The target is a DUF1801 domain-containing protein from unclassified Caldilineaceae.

Target sequence: MHIEASDVADYIDKCPPKRQDALRILRDLALSIGEDVAENLEYGMPTYWTDGQVLCAFASQKHHMSLYLDVDLLASHRAAFGKLNCGKSCVRFTSLDKVPLDTVTAILTETRNRQAQAASKA

Starting minibinder sequence: NKEKEKEKRLEKKAKKIFREVKKKIDKPEFKSFSEADKIKLLKEYIKKVAKLGEYVDGDPVIQAMGFTLEQYLRAQKIYDKLFYEEMEKQ

Backbone model:
């Protein structure tokens, strides 16, 4: 599903009303990972960055919302997502009730730590 | 109901086209494909599915190509852009 928006706030305002609270929670979660987290619509959806590398992204799709995460970390934490429909880099859901936000936070924190370590090579 | 039947026929036709691309993805030499090579294969798929006359979700074929997270997001953006450009040619 393609949503034309000027920024992430505009993107969320144009999503179905029943999804907007969930998307704002995910936005706040991504931004909370660090003061250095940047936000844009680079790939046509809310996309989050640390040290010039993608931290995560999320989107409102035709039949579900999608949260895009690091491939290796999603795989290593797969059990925590239970019966949710997961691809290699995405978690698909219709509400946040079954999404383990503490696990999402852990994945994002580790992604940022890895990216910060790579950027600081001394 | 009629909309549901149309969607099922579209999915069946798209799956047939996906199987053709899947044959290339399943070959050993695919493991050495660059992102650019994968995008070329994705464009080949788009040209075929766009002829069906309606938008076909690219996620199944993009998932099969084994992208990293950022490559995956780039492929999603490229897919939508090129799909609608190809539809305009129809």

All structures and binding effects here are predictions drawn from computer-modelled interfaces, not measurements.

## Round 1: Leu69 and Glu70

Q: What happens with Leu69→Tyr and Glu70→Ala in the binder's helix 5?

A: Predicted binding is far weaker, and the binder cannot be placed reliably. Its Leu69 originally rests against target Val54, Tyr68 and Leu69, while its Glu70 hydrogen-bonds to target Tyr43 and touches Trp49 and Val54. Tyrosine may crowd the site and alanine cannot make that bond, so either could be responsible.

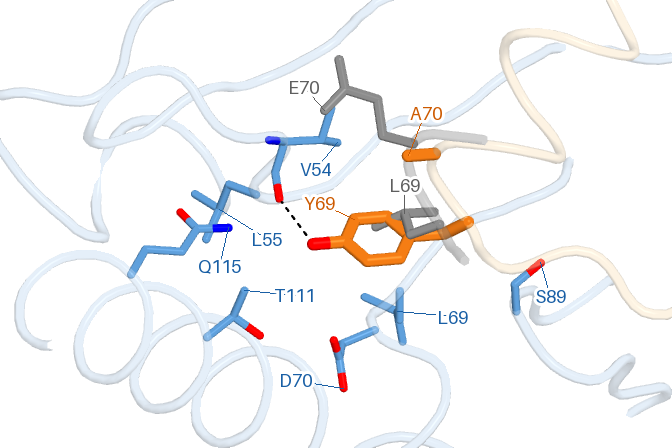
Leu69→Tyr and Glu70→Ala, with old side chains gray, new ones orange and target residues, including Val54, Leu69 and Asp70, blue. Each close-up shows one of several predicted models, with close polar atoms joined by dashes; the description keeps to bonds found in a majority of the models.

## Round 2: Leu73

Q: How does the starting design respond to Leu73→Glu in helix 5?

A: Predicted affinity falls sharply, with no dependable binding position. Leucine sits among target Tyr43, Met45, Val54, Ala57 and Tyr68. Burying a carboxylate in this largely nonpolar patch probably strips it of water without compensation.

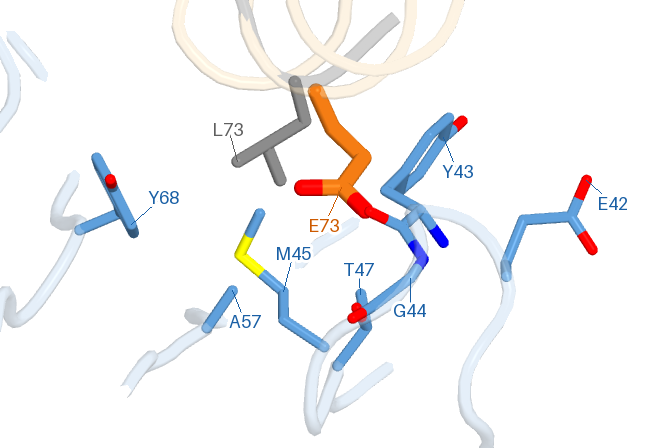
Leu73→Glu overlaid on the earlier pose, with target Tyr43, Met45, Ala57 and Tyr68.

## Round 3: Glu7 and Phe67

Q: What about Glu7→Val in the binder's helix 1, with Phe67→Trp in a loop?

A: The pair is predicted to be deleterious. Valine cannot keep Glu7's salt bridge to target Lys62, while either aromatic residue only grazes target Val71. The lost charge pair is a plausible cause, though it is not tested alone.

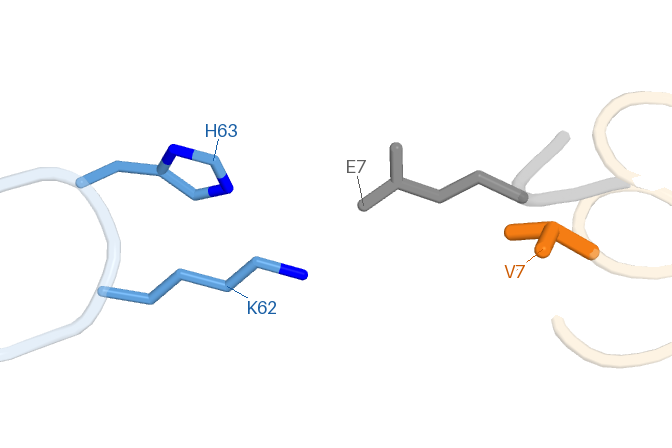
Glu7→Val with target Lys62 and His63.

## Round 4: Pro60 and Lys77

Q: How does the binder fare with Pro60→Glu in helix 4 and Lys77→Leu in helix 5?

A: Predicted affinity rises. Glu60 brushes target Arg92, where proline had no lasting contact. Leu77 gives up lysine's hydrogen bond to the target's Glu42 backbone but stays against Tyr43. Elsewhere, binder Gln63 gains hydrogen bonds to target Ser89, and binder Asp80 bonds to the target's Met1 backbone.

An acid near arginine and a nonpolar side chain beside an aromatic ring could each help. Both substitutions are carried forward into the working design.

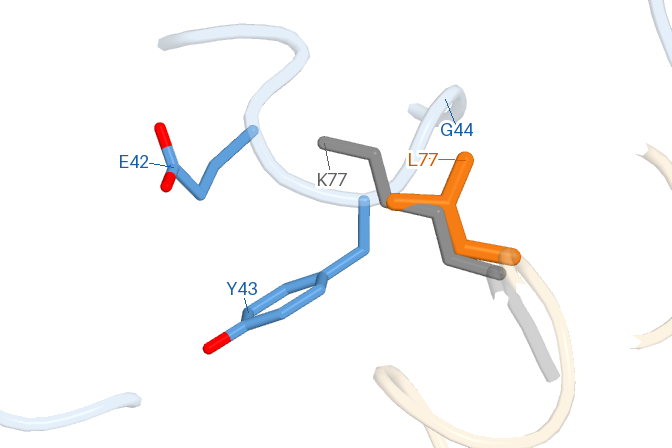
Lys77→Leu with target Glu42, Tyr43 and Gly44.

## Round 5: Phe30

Q: What does Phe30→His do in the binder's helix 2?

A: The variant is predicted to bind worse. Neither residue consistently reaches the target, so the contacts offer no explanation. Phenylalanine might support the binder's own fold.

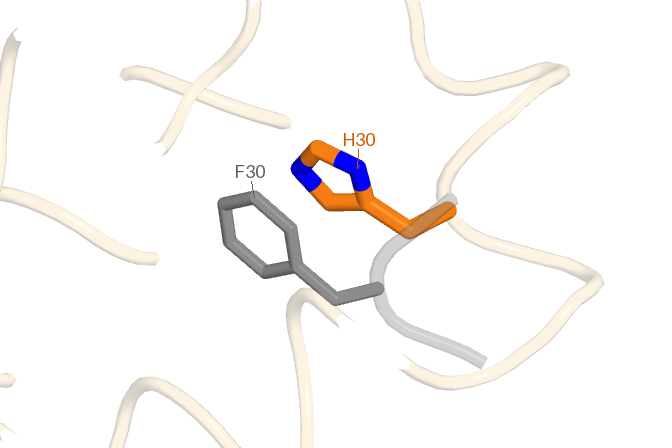
Phe30→His, with no target residue near enough to show.

## Round 6: Lys6 and Glu54

Q: What follows from Lys6→Arg in the binder's helix 1 and Glu54→Met in a loop?

A: Predicted binding is weaker. Neither position holds a target contact before or after, but the salt bridge from binder Glu7 to target Lys62 disappears. The effect may be indirect and cannot be assigned to either substitution.

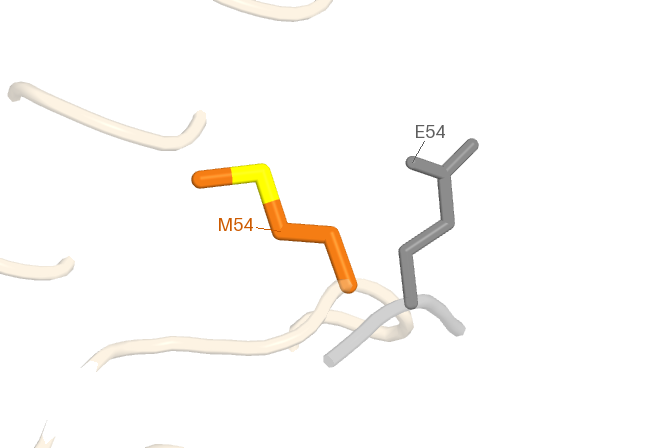
Glu54→Met, with no target residue within drawing range.

## Round 7: Glu54 and Tyr72

Q: And if Glu54→Met comes with Tyr72→Thr in the binder's helix 5?

A: Predicted binding is much stronger. Thr72 keeps tyrosine's contact with target Tyr68 and adds a hydrogen bond to target Ser89. Met54 now skims target Lys62, while nearby binder Asp57 settles against target Gln61 and Lys62, hydrogen-bonding to the latter's backbone.

The smaller threonine may let the surfaces fit more closely, although its contribution is not isolated. Both substitutions join the working design.

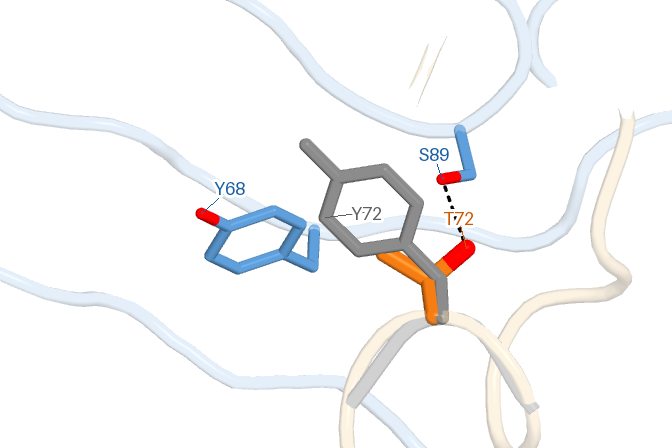
Tyr72→Thr with target Tyr68 and Ser89.

## Round 8: Leu73 and Arg74

Q: Where do Leu73→Phe and Arg74→Thr, neighbours in helix 5, take the binder?

A: Predicted affinity falls steeply, and the binder docks differently. Phe73 loses leucine's contacts with target Tyr43, Met45 and Ala57, lying against target Val54, Leu55, Tyr68, Leu69 and Asp70. Thr74 only grazes the Tyr43 that arginine leaned on. The rigid ring may fit leucine's site poorly, or threonine may be too short.

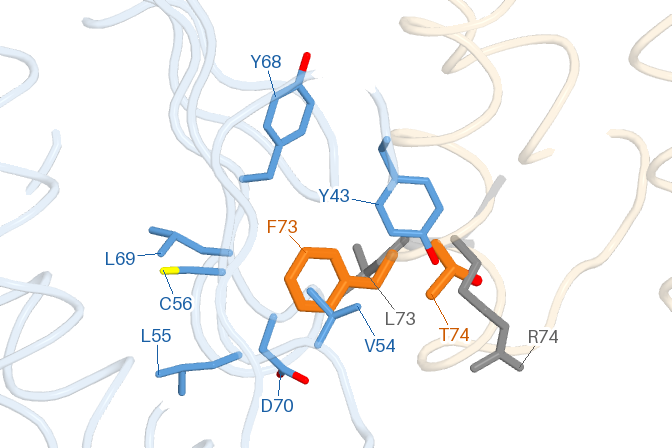
Leu73→Phe and Arg74→Thr, the old binder overlaid on the new pose, with target Tyr43, Val54 and Tyr68.

## Round 9: Asp57 and Gln63

Q: What comes of Asp57→Gln in a binder loop and Gln63→Glu in helix 4?

A: This variant is predicted to bind far worse, and its position shifts. Gln57 loses aspartate's hold on target Gln61 and Lys62. Gln63 touched target Gly87 and Cys90 and hydrogen-bonded to Lys88 and Ser89, whereas Glu63 scarcely reaches Lys88. Binder Glu7, Glu11 and Tyr55 also lose polar contacts.

Charged glutamate cannot donate hydrogen bonds as glutamine's amide does, which may explain part of the loss.

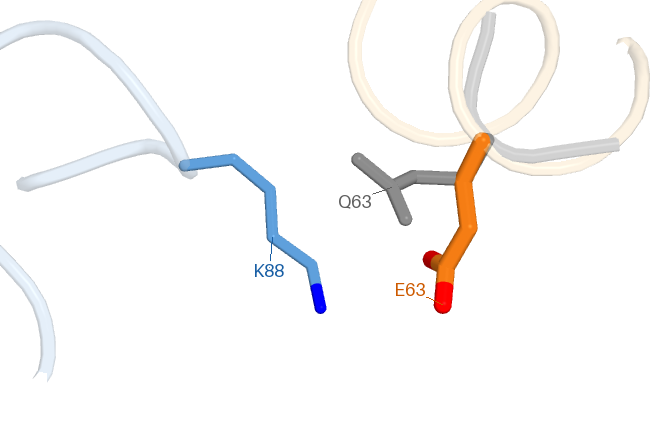
Gln63→Glu, the old binder overlaid on the new pose, with target Lys88.

## Round 10: Glu70

Q: What is the effect of Glu70→Thr alone in the binder's helix 5?

A: It is predicted to be deleterious. Glutamate lies against target Tyr43 and Val54 and hydrogen-bonds to the tyrosine, while threonine merely brushes target Gln53 in a different binding arrangement. Being polar seems insufficient here without glutamate's reach or charge.

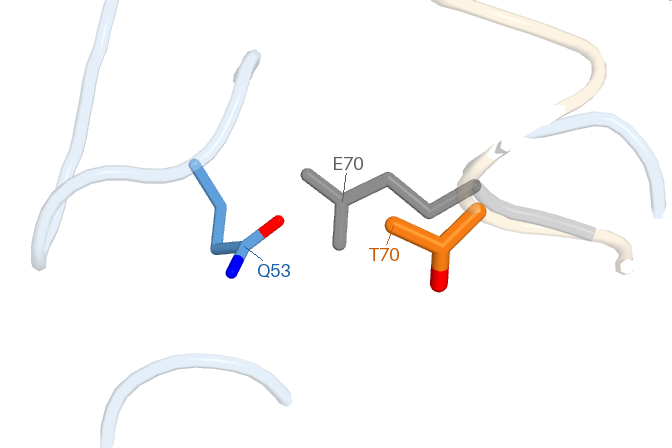
Glu70→Thr, the old binder overlaid on the new pose, with target Gln53.

## Round 11: Leu10

Q: How does Leu10→Val in the binder's helix 1 turn out?

A: The variant is predicted to bind better and becomes the working design. Neither side chain has a persistent target contact, and binder Asp57 no longer rests on target Gln61. The contacts leave this gain unexplained.

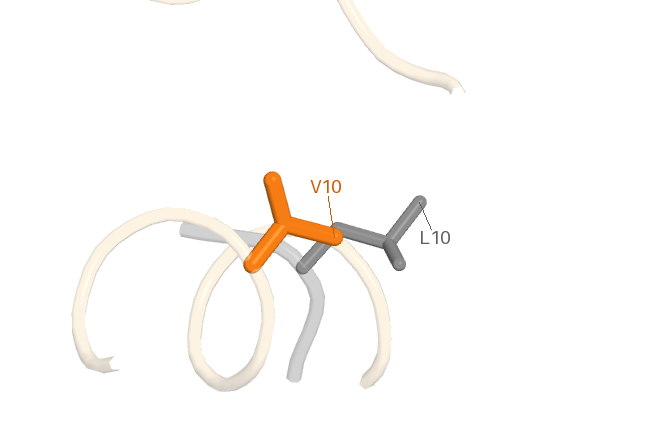
Leu10→Val, with no target residue close enough to appear.

## Round 12: Leu77 and Asp80

Q: What if the binder's helix 5 takes Leu77→Ile and Asp80→Ala?

A: Predicted binding is much weaker, and the binder sits differently. Ala80 loses aspartate's hydrogen bonds to the backbone of target Met1 and His2 and meets target Tyr68 instead. Ile77 retains target Tyr43 and adds Met45, Ala57 and Tyr68, which binder Leu73 covers in the working design. Losing the polar anchor may let the helix slide, though isoleucine's branching could also contribute.

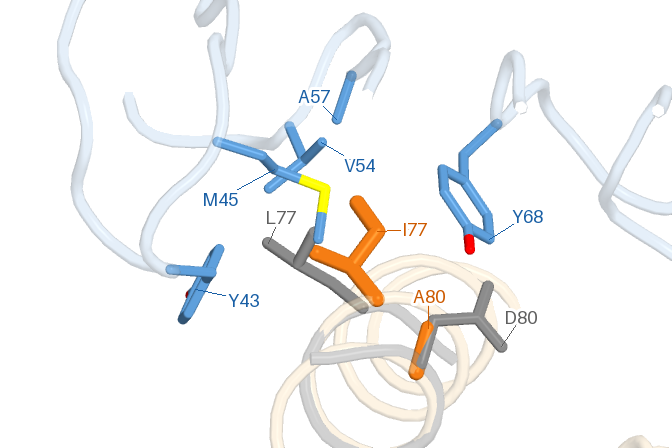
Leu77→Ile and Asp80→Ala, the old binder overlaid on the new pose, with target Tyr43, Met45 and Tyr68.

## Round 13: Phe67 and Arg74

Q: What results from Phe67→Met in a binder loop and Arg74→Phe in helix 5?

A: Predicted affinity falls a long way. Position 67 still skims target Val71, and position 74 still rests on target Tyr43. Elsewhere, binder Leu69 loses target Asp70, and binder Tyr84 loses target His2. These modest changes do not readily explain so large a drop.

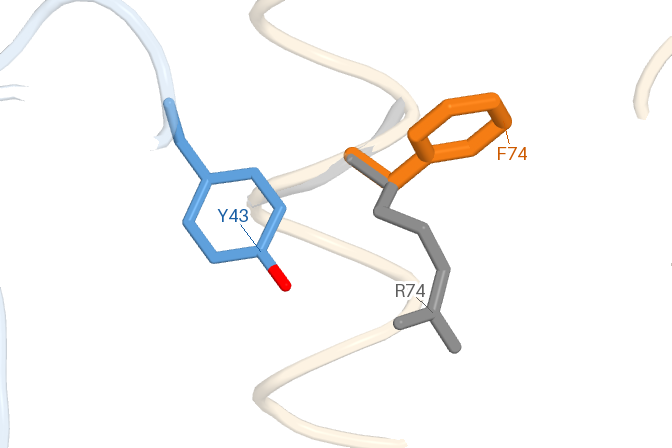
Arg74→Phe with target Tyr43.

## Round 14: Gln63 and Leu69

Q: How does the binder respond to Gln63→Val in helix 4 and Leu69→Val in helix 5?

A: It is predicted to bind worse, in a different pose. Val63 touches target Lys88 but lacks glutamine's hydrogen bonds. Val69 loses leucine's packing against target Val54, Tyr68 and Leu69, making only glancing contacts around target Asp70. Valine may be too short for either role.

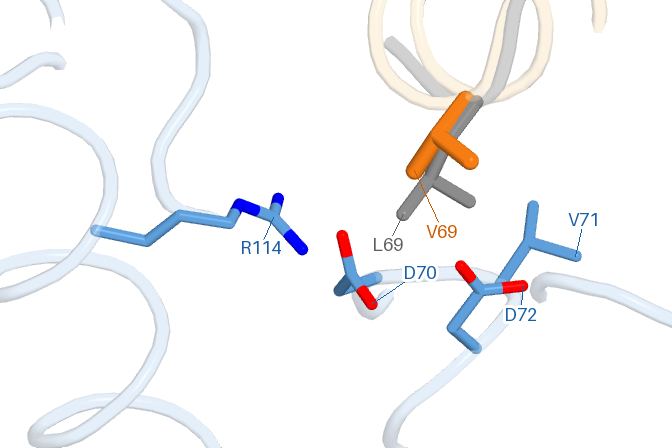
Leu69→Val, the old binder overlaid on the new pose, with target Asp70, Val71, Asp72 and Arg114.

## Round 15: Glu11

Q: What does the charge reversal Glu11→Lys do in the binder's helix 1?

A: Predicted affinity falls. Glutamate forms a salt bridge with target Lys62 and a hydrogen bond with target His63, and lysine keeps neither. Binder Glu7 picks up a bond to His63, but binder Gln76 loses its bond to target Gln61, and binder Asp80 its packing against target His2. The positive Lys62 probably favors an acidic partner.

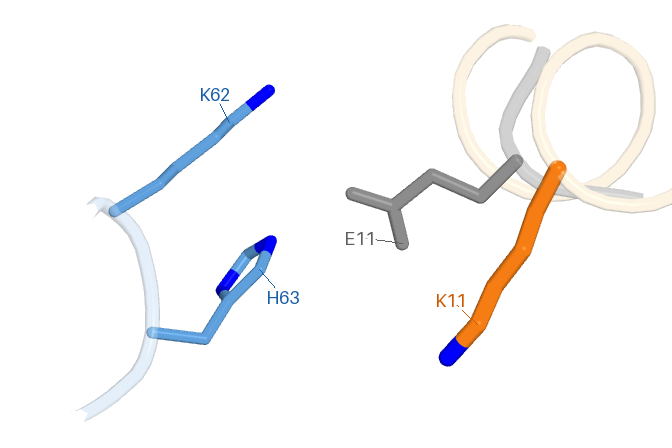
Glu11→Lys with target Lys62 and His63.

## Round 16: Leu69 and Asp80

Q: What happens with Leu69→Phe and Asp80→Ser in the binder's helix 5?

A: The pair is predicted to be strongly deleterious. Phe69 keeps leucine's partners and adds target Leu55 and Cys56. Ser80 hydrogen-bonds to target His2 but lacks aspartate's hold on Met1. Binder Tyr55 loses bonds to target Met1 and Lys62, while binder Gln63 gains contact with target Arg92 but loses its bond to Lys88. The extra packing apparently cannot offset the disrupted hydrogen bonds, whichever substitution is responsible.

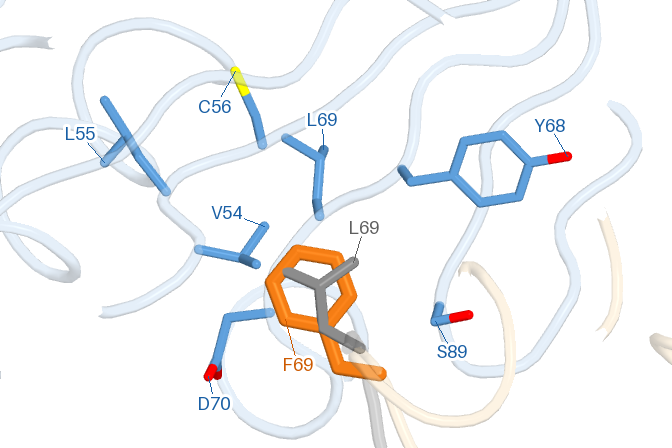
Leu69→Phe with target Val54, Leu55, Cys56 and Tyr68.

## What the target wants

The best design overall comes from round 11 and is predicted to bind far better than the start. It carries Leu10→Val, Glu54→Met, Pro60→Glu, Tyr72→Thr and Lys77→Leu.

Final sequence: NKEKEKEKRVEKKAKKIFREVKKKIDKPEFKSFSEADKIKLLKEYIKKVAKLGMYVDGDEVIQAMGFTLEQTLRAQLIYDKLFYEEMEKQ

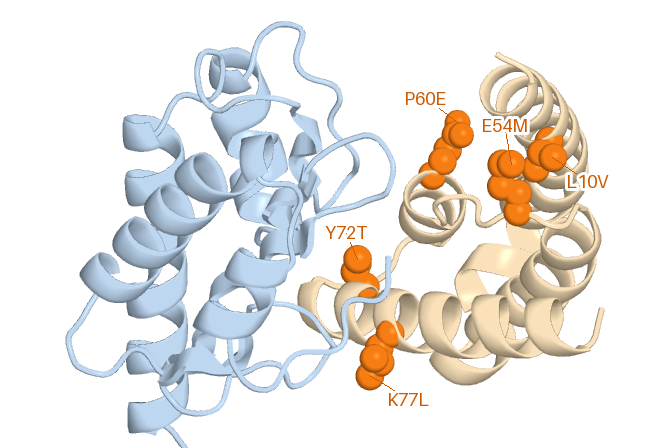
The final complex, with the target pale blue, the binder pale orange and side chains that differ from the start as orange spheres.

The predictions favor a leucine-rich face on binder helix 5. Its Leu73 sits among target Tyr43, Met45, Val54, Ala57 and Tyr68, flanked by binder Leu69 and Leu77. Alongside, the binder's long Glu70 and Arg74 reach target Tyr43, and its small Thr72 hydrogen-bonds to target Ser89.

Around this core, they favor well-matched polar side chains. Binder acids pair with target bases, Glu7 and Glu11 with Lys62 and Asp59 with Arg92. The binder's Gln63 amide bonds to target Lys88 and Ser89, and its Gln76 to target Gln61 and Tyr68. Binder Tyr55, Asp57 and Asp80 hold the target's backbone at the N-terminus or at Lys62.

The predictions argue against an acid at binder position 73, a positive charge at 11, a short side chain at 70 and histidine at 30. Variants that resize binder Leu69 or Leu73, or replace Gln63, Arg74 or Asp80, are also predicted to bind worse, though that evidence comes from paired substitutions. Added nonpolar contact is not favored when the surrounding hydrogen bonds are lost along with it.